The starting design is a 71-residue minibinder that lays its second and third helices against a DUF982 domain-containing protein. Every structure and verdict here is a computed view of the interface, not a laboratory measurement.

Target sequence: MDDKRFPSPLELRLTEAHTRRVATVWEAIECLQTQWPISTLPAYRAAMRACRDALDGLRPVSEARRAFRTAAREAGLLGAKAGPPARPVSQDINPRRTGAPATQSRSA

Starting binder: SRPRRRFERTFNRARRRASPEEKAFFDRQQRSGYRHFLYRIERNGIESDAEIDEAAERTIRLIRFLYRAAN

A model of the two together, with the target as the first chain:
Amino acid sequence: MDDKRFPSPLELRLTEAHTRRVATVWEAIECLQTQWPISTLPAYRAAMRACRDALDGLRPVSEARRAFRTAAREAGLLGAKAGPPARPVSQDINPRRTGAPATQSRSA
Amino acid sequence: SRPRRRFERTFNRARRRASPEEKAFFDRQQRSGYRHFLYRIERNGIESDAEIDEAAERTIRLIRFLYRAAN
């Protein structure tokens, strides 16, 4: 689906073991329909509207991607992983959380 | 082509039952929806008529879902 492709794909963490790569507005809509844990949150509605507008040609696909990413973050579906920013000294507060063992970063 | 004919049949069946406002939305999404349907068929290696019909039905459900979400 090349006419509504995101500038770059997003990866959603659906479960501890499964991610989904979302590369198009249509794929994002399918996720919003079938994979969202809570559809009453504000960013969900904004993402639906942005994706629909992008399909209608009324909004840039890049804006739909941004709104979808915000909704995914709100729903806890973004797998924050590779290339972690400097975590603050939270290692001092939660040492067990300092480095994801293998389970959080998926592999390695 | 076979995937095109099956998509058009499924699309037209759903469109025929839609209200005039929903019909206009279906028409606006038809071309992009068809391209998404083809993308799914290609990516998932879908070959049988039943799977092609299911992929078309999923795309139609997404179009309807989008229409309802705006209302």

Binder residues Ser32 and His36, on helix 2, and Leu62 and Ile63, on helix 3, gather around target Trp26, while the binder's Phe65 and Leu66 cover target Ile29. Around them, binder arginines form salt bridges with target Glu27, Glu30 and Asp56.

Each mutant is built on the best design so far, the incumbent, and compared with it. Residues belong to the binder unless marked as the target's.

What is the verdict on Arg43Lys with Ala69Glu?

Prediction: Beneficial, and this mutant becomes the incumbent. Lys43, on helix 2, preserves the salt bridge to target Glu27. On helix 3, Ala69 only grazes target Met48, whereas the longer Glu69 rests against it. That extra reach may explain the gain, although neither substitution is tested alone.

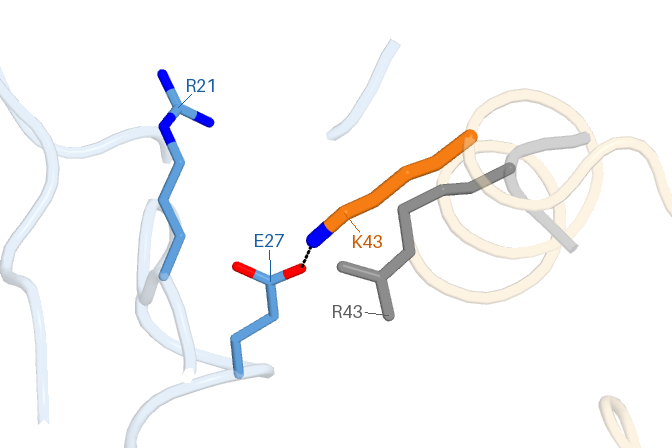
Arg43Lys, with the old side chain in gray, the new one in orange, and target Arg21 and Glu27 in blue. Only one of the repeated predictions is pictured each time, with dashes for its possible hydrogen bonds; the description keeps to bonds found in a majority of the models.

Does Arg35Gln with Arg64Gln favour or disfavour binding?

Prediction: It is expected to do neither, so the incumbent stays. Arg35 lies against target Asp3, while Gln35 just brushes target Met1 and Asp2, and Ser32 loses a hydrogen bond to target Asp3. Position 64 has no lasting contact either way. These contacts with the target's N-terminal loop seem dispensable here.

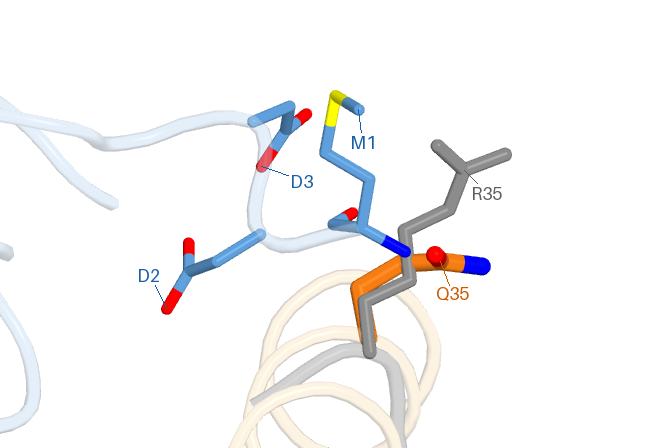
Arg35Gln beside target Met1, Asp2 and Asp3.

Which binds more strongly, the incumbent or a mutant carrying Arg40Gln and Leu66Lys?

Prediction: The incumbent, by a wide computed margin. The mutant cannot be placed reliably on the target, so only the old contacts offer clues. Arg40 pairs with target Glu30, and Leu66 sits against target Trp26, Ile29 and Arg52. Removing a salt bridge could hurt, as could pushing a positive charge into a largely nonpolar patch beside an arginine.

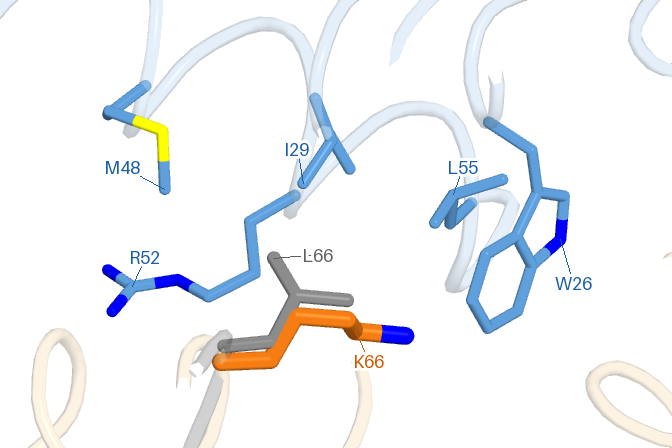
Leu66Lys among target Trp26, Ile29, Met48, Arg52 and Leu55.

Would you keep or drop the mutant with Arg35Val and His36Leu?

Prediction: Drop it; modelled binding suffers badly, and no dependable arrangement of the complex emerges. In the incumbent, His36 hydrogen-bonds to target Asp2 and leans on target Trp26, while Arg35 meets target Asp3. Neither new side chain can form hydrogen bonds, which probably makes the pair a poor match for this acidic loop.

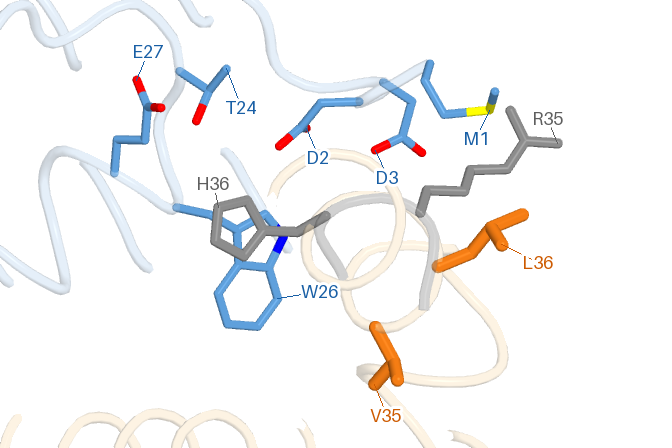
His36Leu and Arg35Val, with the mutant laid onto the earlier design's pose, near target Asp2, Asp3, Trp26 and Glu27.

If Glu42Ser and Phe65Leu were made, would binding suffer?

Prediction: Yes, binding is expected to weaken. Phe65 spans target Ile29, Gln33 and Met48, but the smaller leucine no longer reaches the isoleucine. Ser42 gives up only a glancing contact with target Met1, so the missing ring is the likelier cause. Helix 2 also changes its contacts, with His36 trading target Asp2 for target Glu30 as a hydrogen-bond partner.

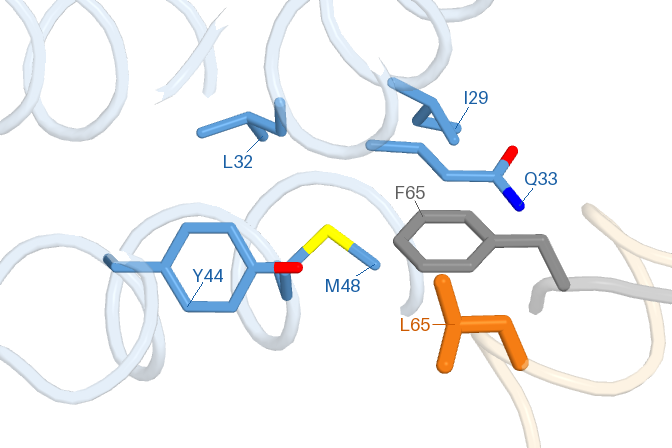
Phe65Leu with target Ile29, Leu32, Gln33, Tyr44 and Met48.

Would you expect Gln29Leu with Arg35Gln to loosen the binder's hold?

Prediction: No, the modelled hold tightens, and both substitutions are carried forward. Position 29, on helix 2, exchanges a hydrogen bond to target Asp56 for nonpolar packing against target Leu55. Gln35 touches target Asp3 as the arginine does. Elsewhere, Phe65 reaches target Leu32, and Ala70 gains a backbone hydrogen bond with target Arg52. Because Arg35Gln also appears in the earlier neutral pair, Leu29 is the more plausible source of the gain.

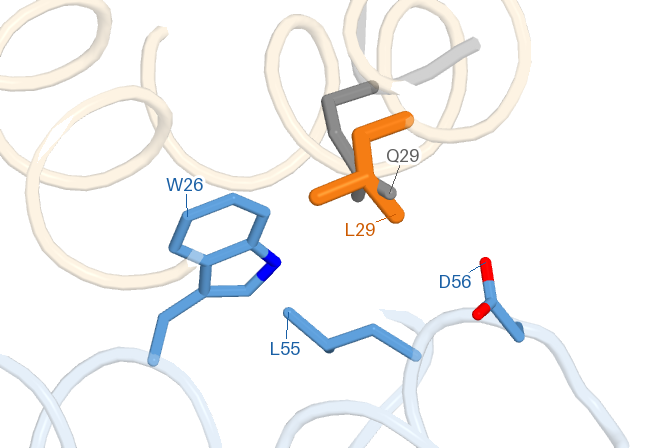
Gln29Leu near target Trp26, Leu55 and Asp56.

What is the verdict on Arg40Thr with Leu62Val?

Prediction: Detrimental. Thr40 loses the salt bridge to target Glu30. The shorter Val62 still meets target Trp26, Ile29 and Glu30 but lets go of target Gln33. The binder also shifts, and Ser32 loses its backbone hydrogen bond with target Trp26. Either substitution could be what unsettles the fit.

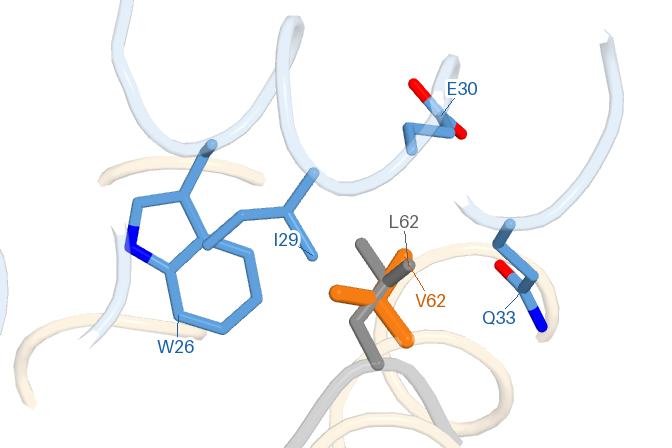
Leu62Val facing target Trp26, Ile29, Glu30 and Gln33.

Does Leu29Lys with Ala70Asp favour or disfavour binding?

Prediction: It is expected to disfavour binding. Both new residues form salt bridges, Lys29 with target Asp56 and Asp70 with target Arg52. However, position 29 leaves target Leu55, position 70 leaves target Met48 and Arg49, and Arg28 loses its own bridge to target Asp56. Charged groups must shed water to pair up, and these pairs apparently fail to repay what they displace.

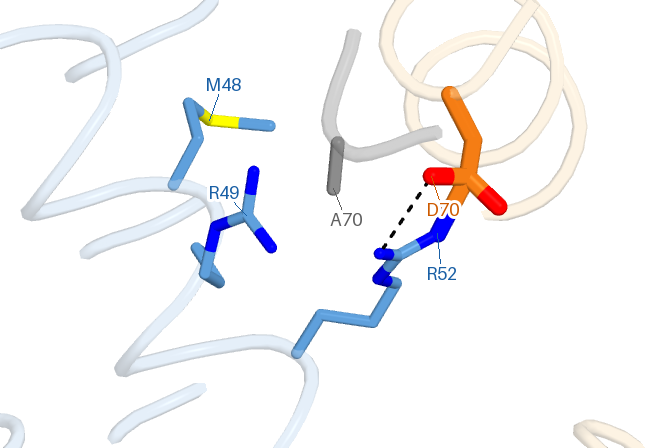
Ala70Asp beside target Met48, Arg49 and Arg52.

Which binds more strongly, the incumbent or a mutant carrying Tyr39His and Asn71Asp?

Prediction: The incumbent is computed to be far stronger. Tyr39, on helix 2, lies across target Asp2, Thr24 and Glu27 and hydrogen-bonds to that glutamate. The smaller histidine maintains none of this, and Lys43 loses its bridge to target Glu27 too. Position 71, at the binder's tip, hardly meets the target in either form, which points to the tyrosine as the main loss.

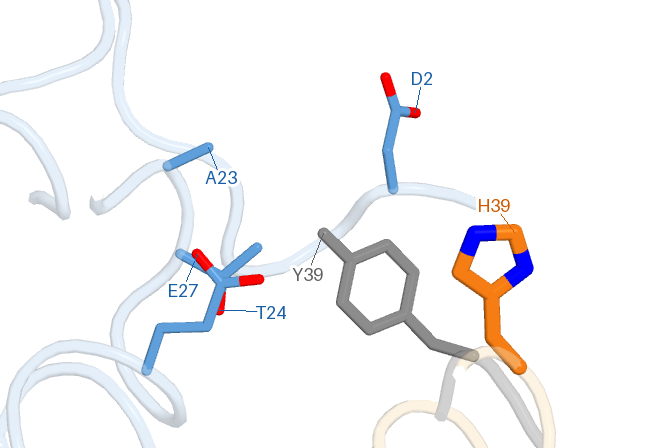
Tyr39His with target Asp2, Ala23, Thr24 and Glu27.

Would you keep or drop the mutant with Arg28His and Ala70Ile?

Prediction: Drop it; predicted binding falls sharply. His28 still hydrogen-bonds to target Asp56, but this mostly uncharged side chain does not reproduce the arginine's salt bridge. Ile70 touches target Arg52 yet loses the backbone hydrogen bond to it, along with the contacts to target Met48 and Arg49. Lost charge and awkward bulk near the end of helix 3 may both contribute.

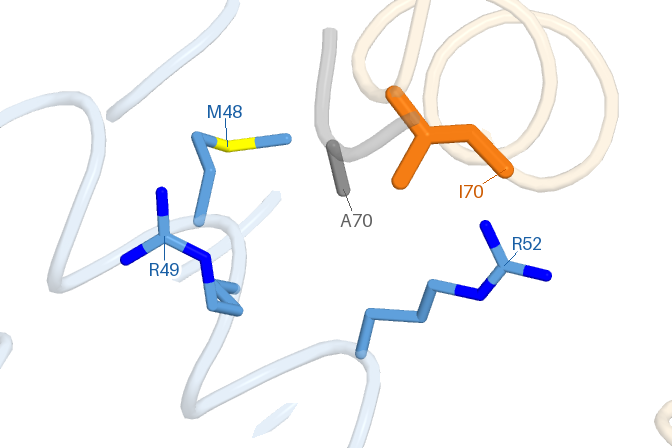
Ala70Ile next to target Met48, Arg49 and Arg52.

If Phe65His and Asn71Tyr were made, would binding suffer?

Prediction: Yes, it is expected to suffer greatly. His65 stays against target Gln33 and Met48 but loses target Ile29 and Leu32, while Tyr71 finds no stable partner. Together with the Phe65Leu mutant, this suggests that the patch needs a side chain that is both large and nonpolar.

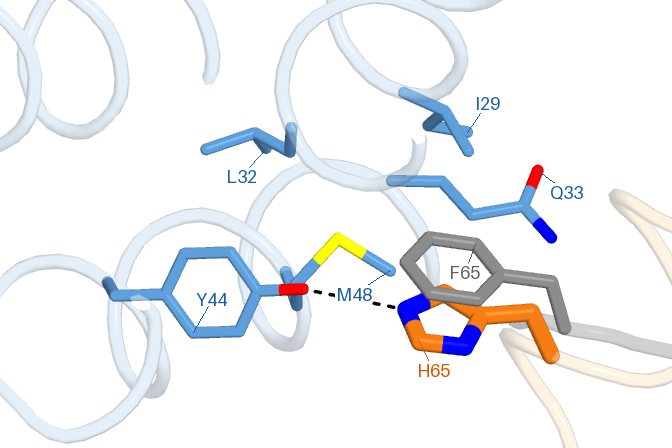
Phe65His among target Ile29, Leu32, Gln33, Tyr44 and Met48.

Would you expect Arg61Met with Leu62Lys to loosen the binder's hold?

Prediction: Yes, the computed hold becomes much looser. Position 61 only skims target Gln33 before and after. Lys62 gains a salt bridge to target Glu30 and remains against target Trp26 and Ile29, but loses target Gln33. Placing a charge beside those nonpolar side chains probably costs more than the bridge returns.

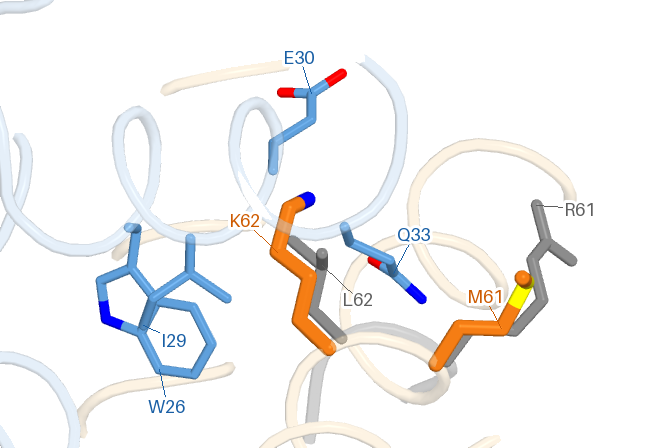
Leu62Lys and Arg61Met with target Trp26, Ile29, Glu30 and Gln33.

What is the verdict on Phe25Leu with Gly33Ala?

Prediction: Beneficial, and this mutant takes over as the incumbent. Both positions lie on helix 2. Gly33 scarcely reaches target Trp26, whereas alanine's methyl group settles against it, and Leu29 now touches that tryptophan as well. Leu25 gives up the phenylalanine's contact with target Arg52. Closer packing around the tryptophan, plus alanine's greater preference for helices, is a reasonable explanation, though the two substitutions are not separated.

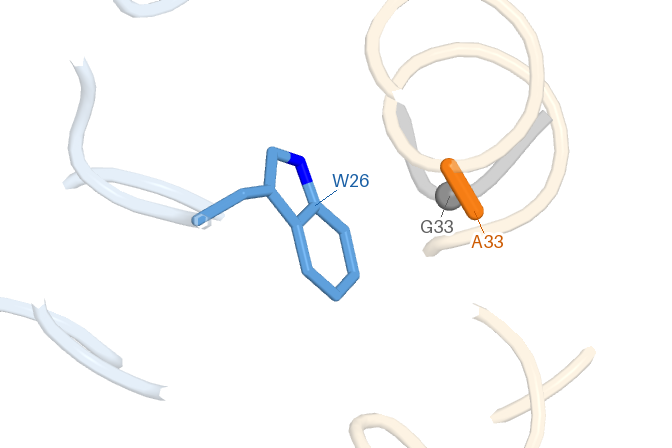
Gly33Ala beside target Trp26.

Does Ser32Ala with Ile63Val favour or disfavour binding?

Prediction: It strongly disfavours modelled binding. Both new residues still touch target Trp26, and the backbone hydrogen bond at position 32 survives. Without the serine hydroxyl, however, the side-chain hydrogen bonds to target Asp3 and Trp26 disappear, and Leu29 also slips off the tryptophan. The aspartate bond is lost in the neutral mutant too, so the tryptophan bond may matter more, although the smaller Val63 could share the blame.

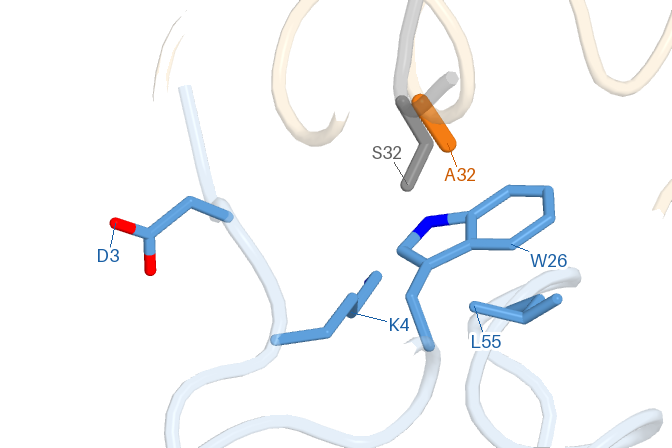
Ser32Ala with target Asp3, Lys4, Trp26 and Leu55.

Which binds more strongly, the incumbent or a mutant carrying Leu62Glu and Arg68Tyr?

Prediction: The incumbent is expected to bind much more strongly. Glu62 keeps contact with target Trp26 but loses target Ile29 and brings its negative charge close to target Glu30. Tyr68 forfeits only a faint touch on target Gln33. Repulsion and lost nonpolar packing at position 62 are the likely causes.

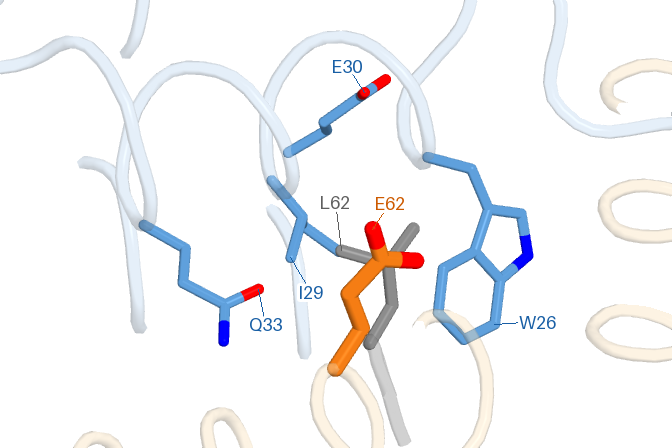
Leu62Glu facing target Trp26, Ile29, Glu30 and Gln33.

Would you keep or drop the mutant with Gln35Leu and Leu62Phe?

Prediction: Drop it; computed binding is far poorer. Position 35 moves its contact from target Asp2 to target Asp3. Phe62 picks up target Gln33 but loses target Ile29, and both Leu29 and Leu66 come away from target Trp26. The ring may be too bulky for this site, suggesting that shape matters here as well as nonpolar character.

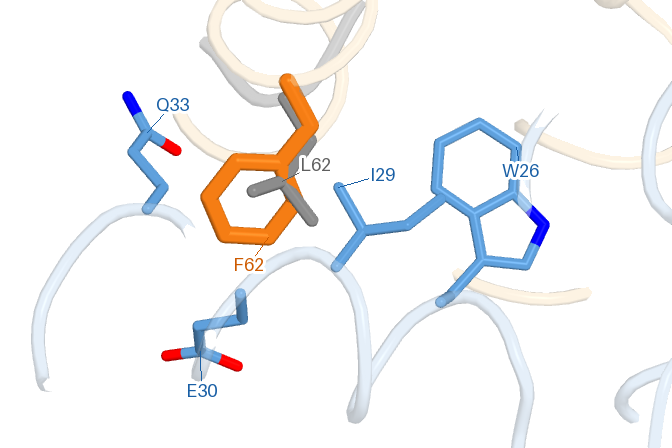
Leu62Phe among target Trp26, Ile29, Glu30 and Gln33.

If Tyr39Phe and Glu42Lys were made, would binding suffer?

Prediction: Yes, modelled binding declines. Lacking the hydroxyl, Phe39 rests on target Glu27 without hydrogen-bonding to it and no longer meets target Asp2 or Thr24. Lys42 loses the glutamate's contact with target Met1, and the hydrogen bonds from Ser32 and His36 to the target's N-terminal loop vanish. Either substitution could be responsible for releasing that loop.

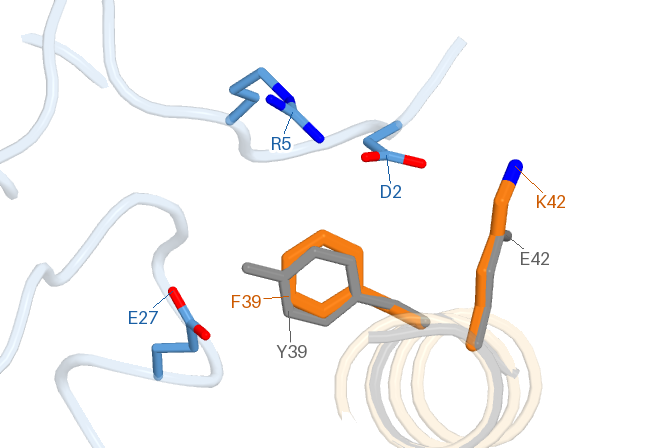
Tyr39Phe and Glu42Lys, with the old binder laid onto the new pose, near target Asp2, Arg5 and Glu27.

Which design comes out best overall?

Prediction: The one combining Phe25Leu, Gln29Leu, Gly33Ala, Arg35Gln, Arg43Lys and Ala69Glu. It ranks far above the starting design, and its interface is modelled with confidence.

Final binder: SRPRRRFERTFNRARRRASPEEKALFDRLQRSAYQHFLYRIEKNGIESDAEIDEAAERTIRLIRFLYREAN

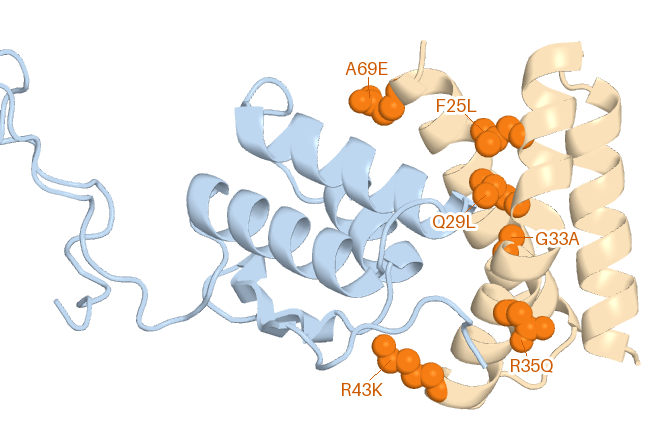
The whole final complex, with the target in pale blue, the binder in pale orange, and side chains that differ from the start as orange spheres.

What does this target want from a binder?

The predictions favour a close, mostly nonpolar fit around target Trp26 and Ile29. Helix 2 supplies leucine at 29, a small alanine at 33, a hydrogen-bonding serine at 32 and histidine at 36. Helix 3 supplies leucines at 62 and 66, isoleucine at 63 and a large nonpolar ring at 65. Around that centre, they favour Tyr39 and a positive residue at 43 for target Glu27, Arg40 and Arg58 for target Glu30, and Arg28 for target Asp56. Near target Met48, the preferred design has glutamate at 69 and keeps position 70 small.

They argue against charge at 62 or 66, a smaller or bulkier residue at 62, a smaller or more polar one at 65, nonpolar replacements at 35 and 36 together, and loss of the hydroxyls at 32 and 39. New salt bridges bought at the expense of packing also fare poorly. Since every mutant carries two substitutions, each preference for a single position remains an inference.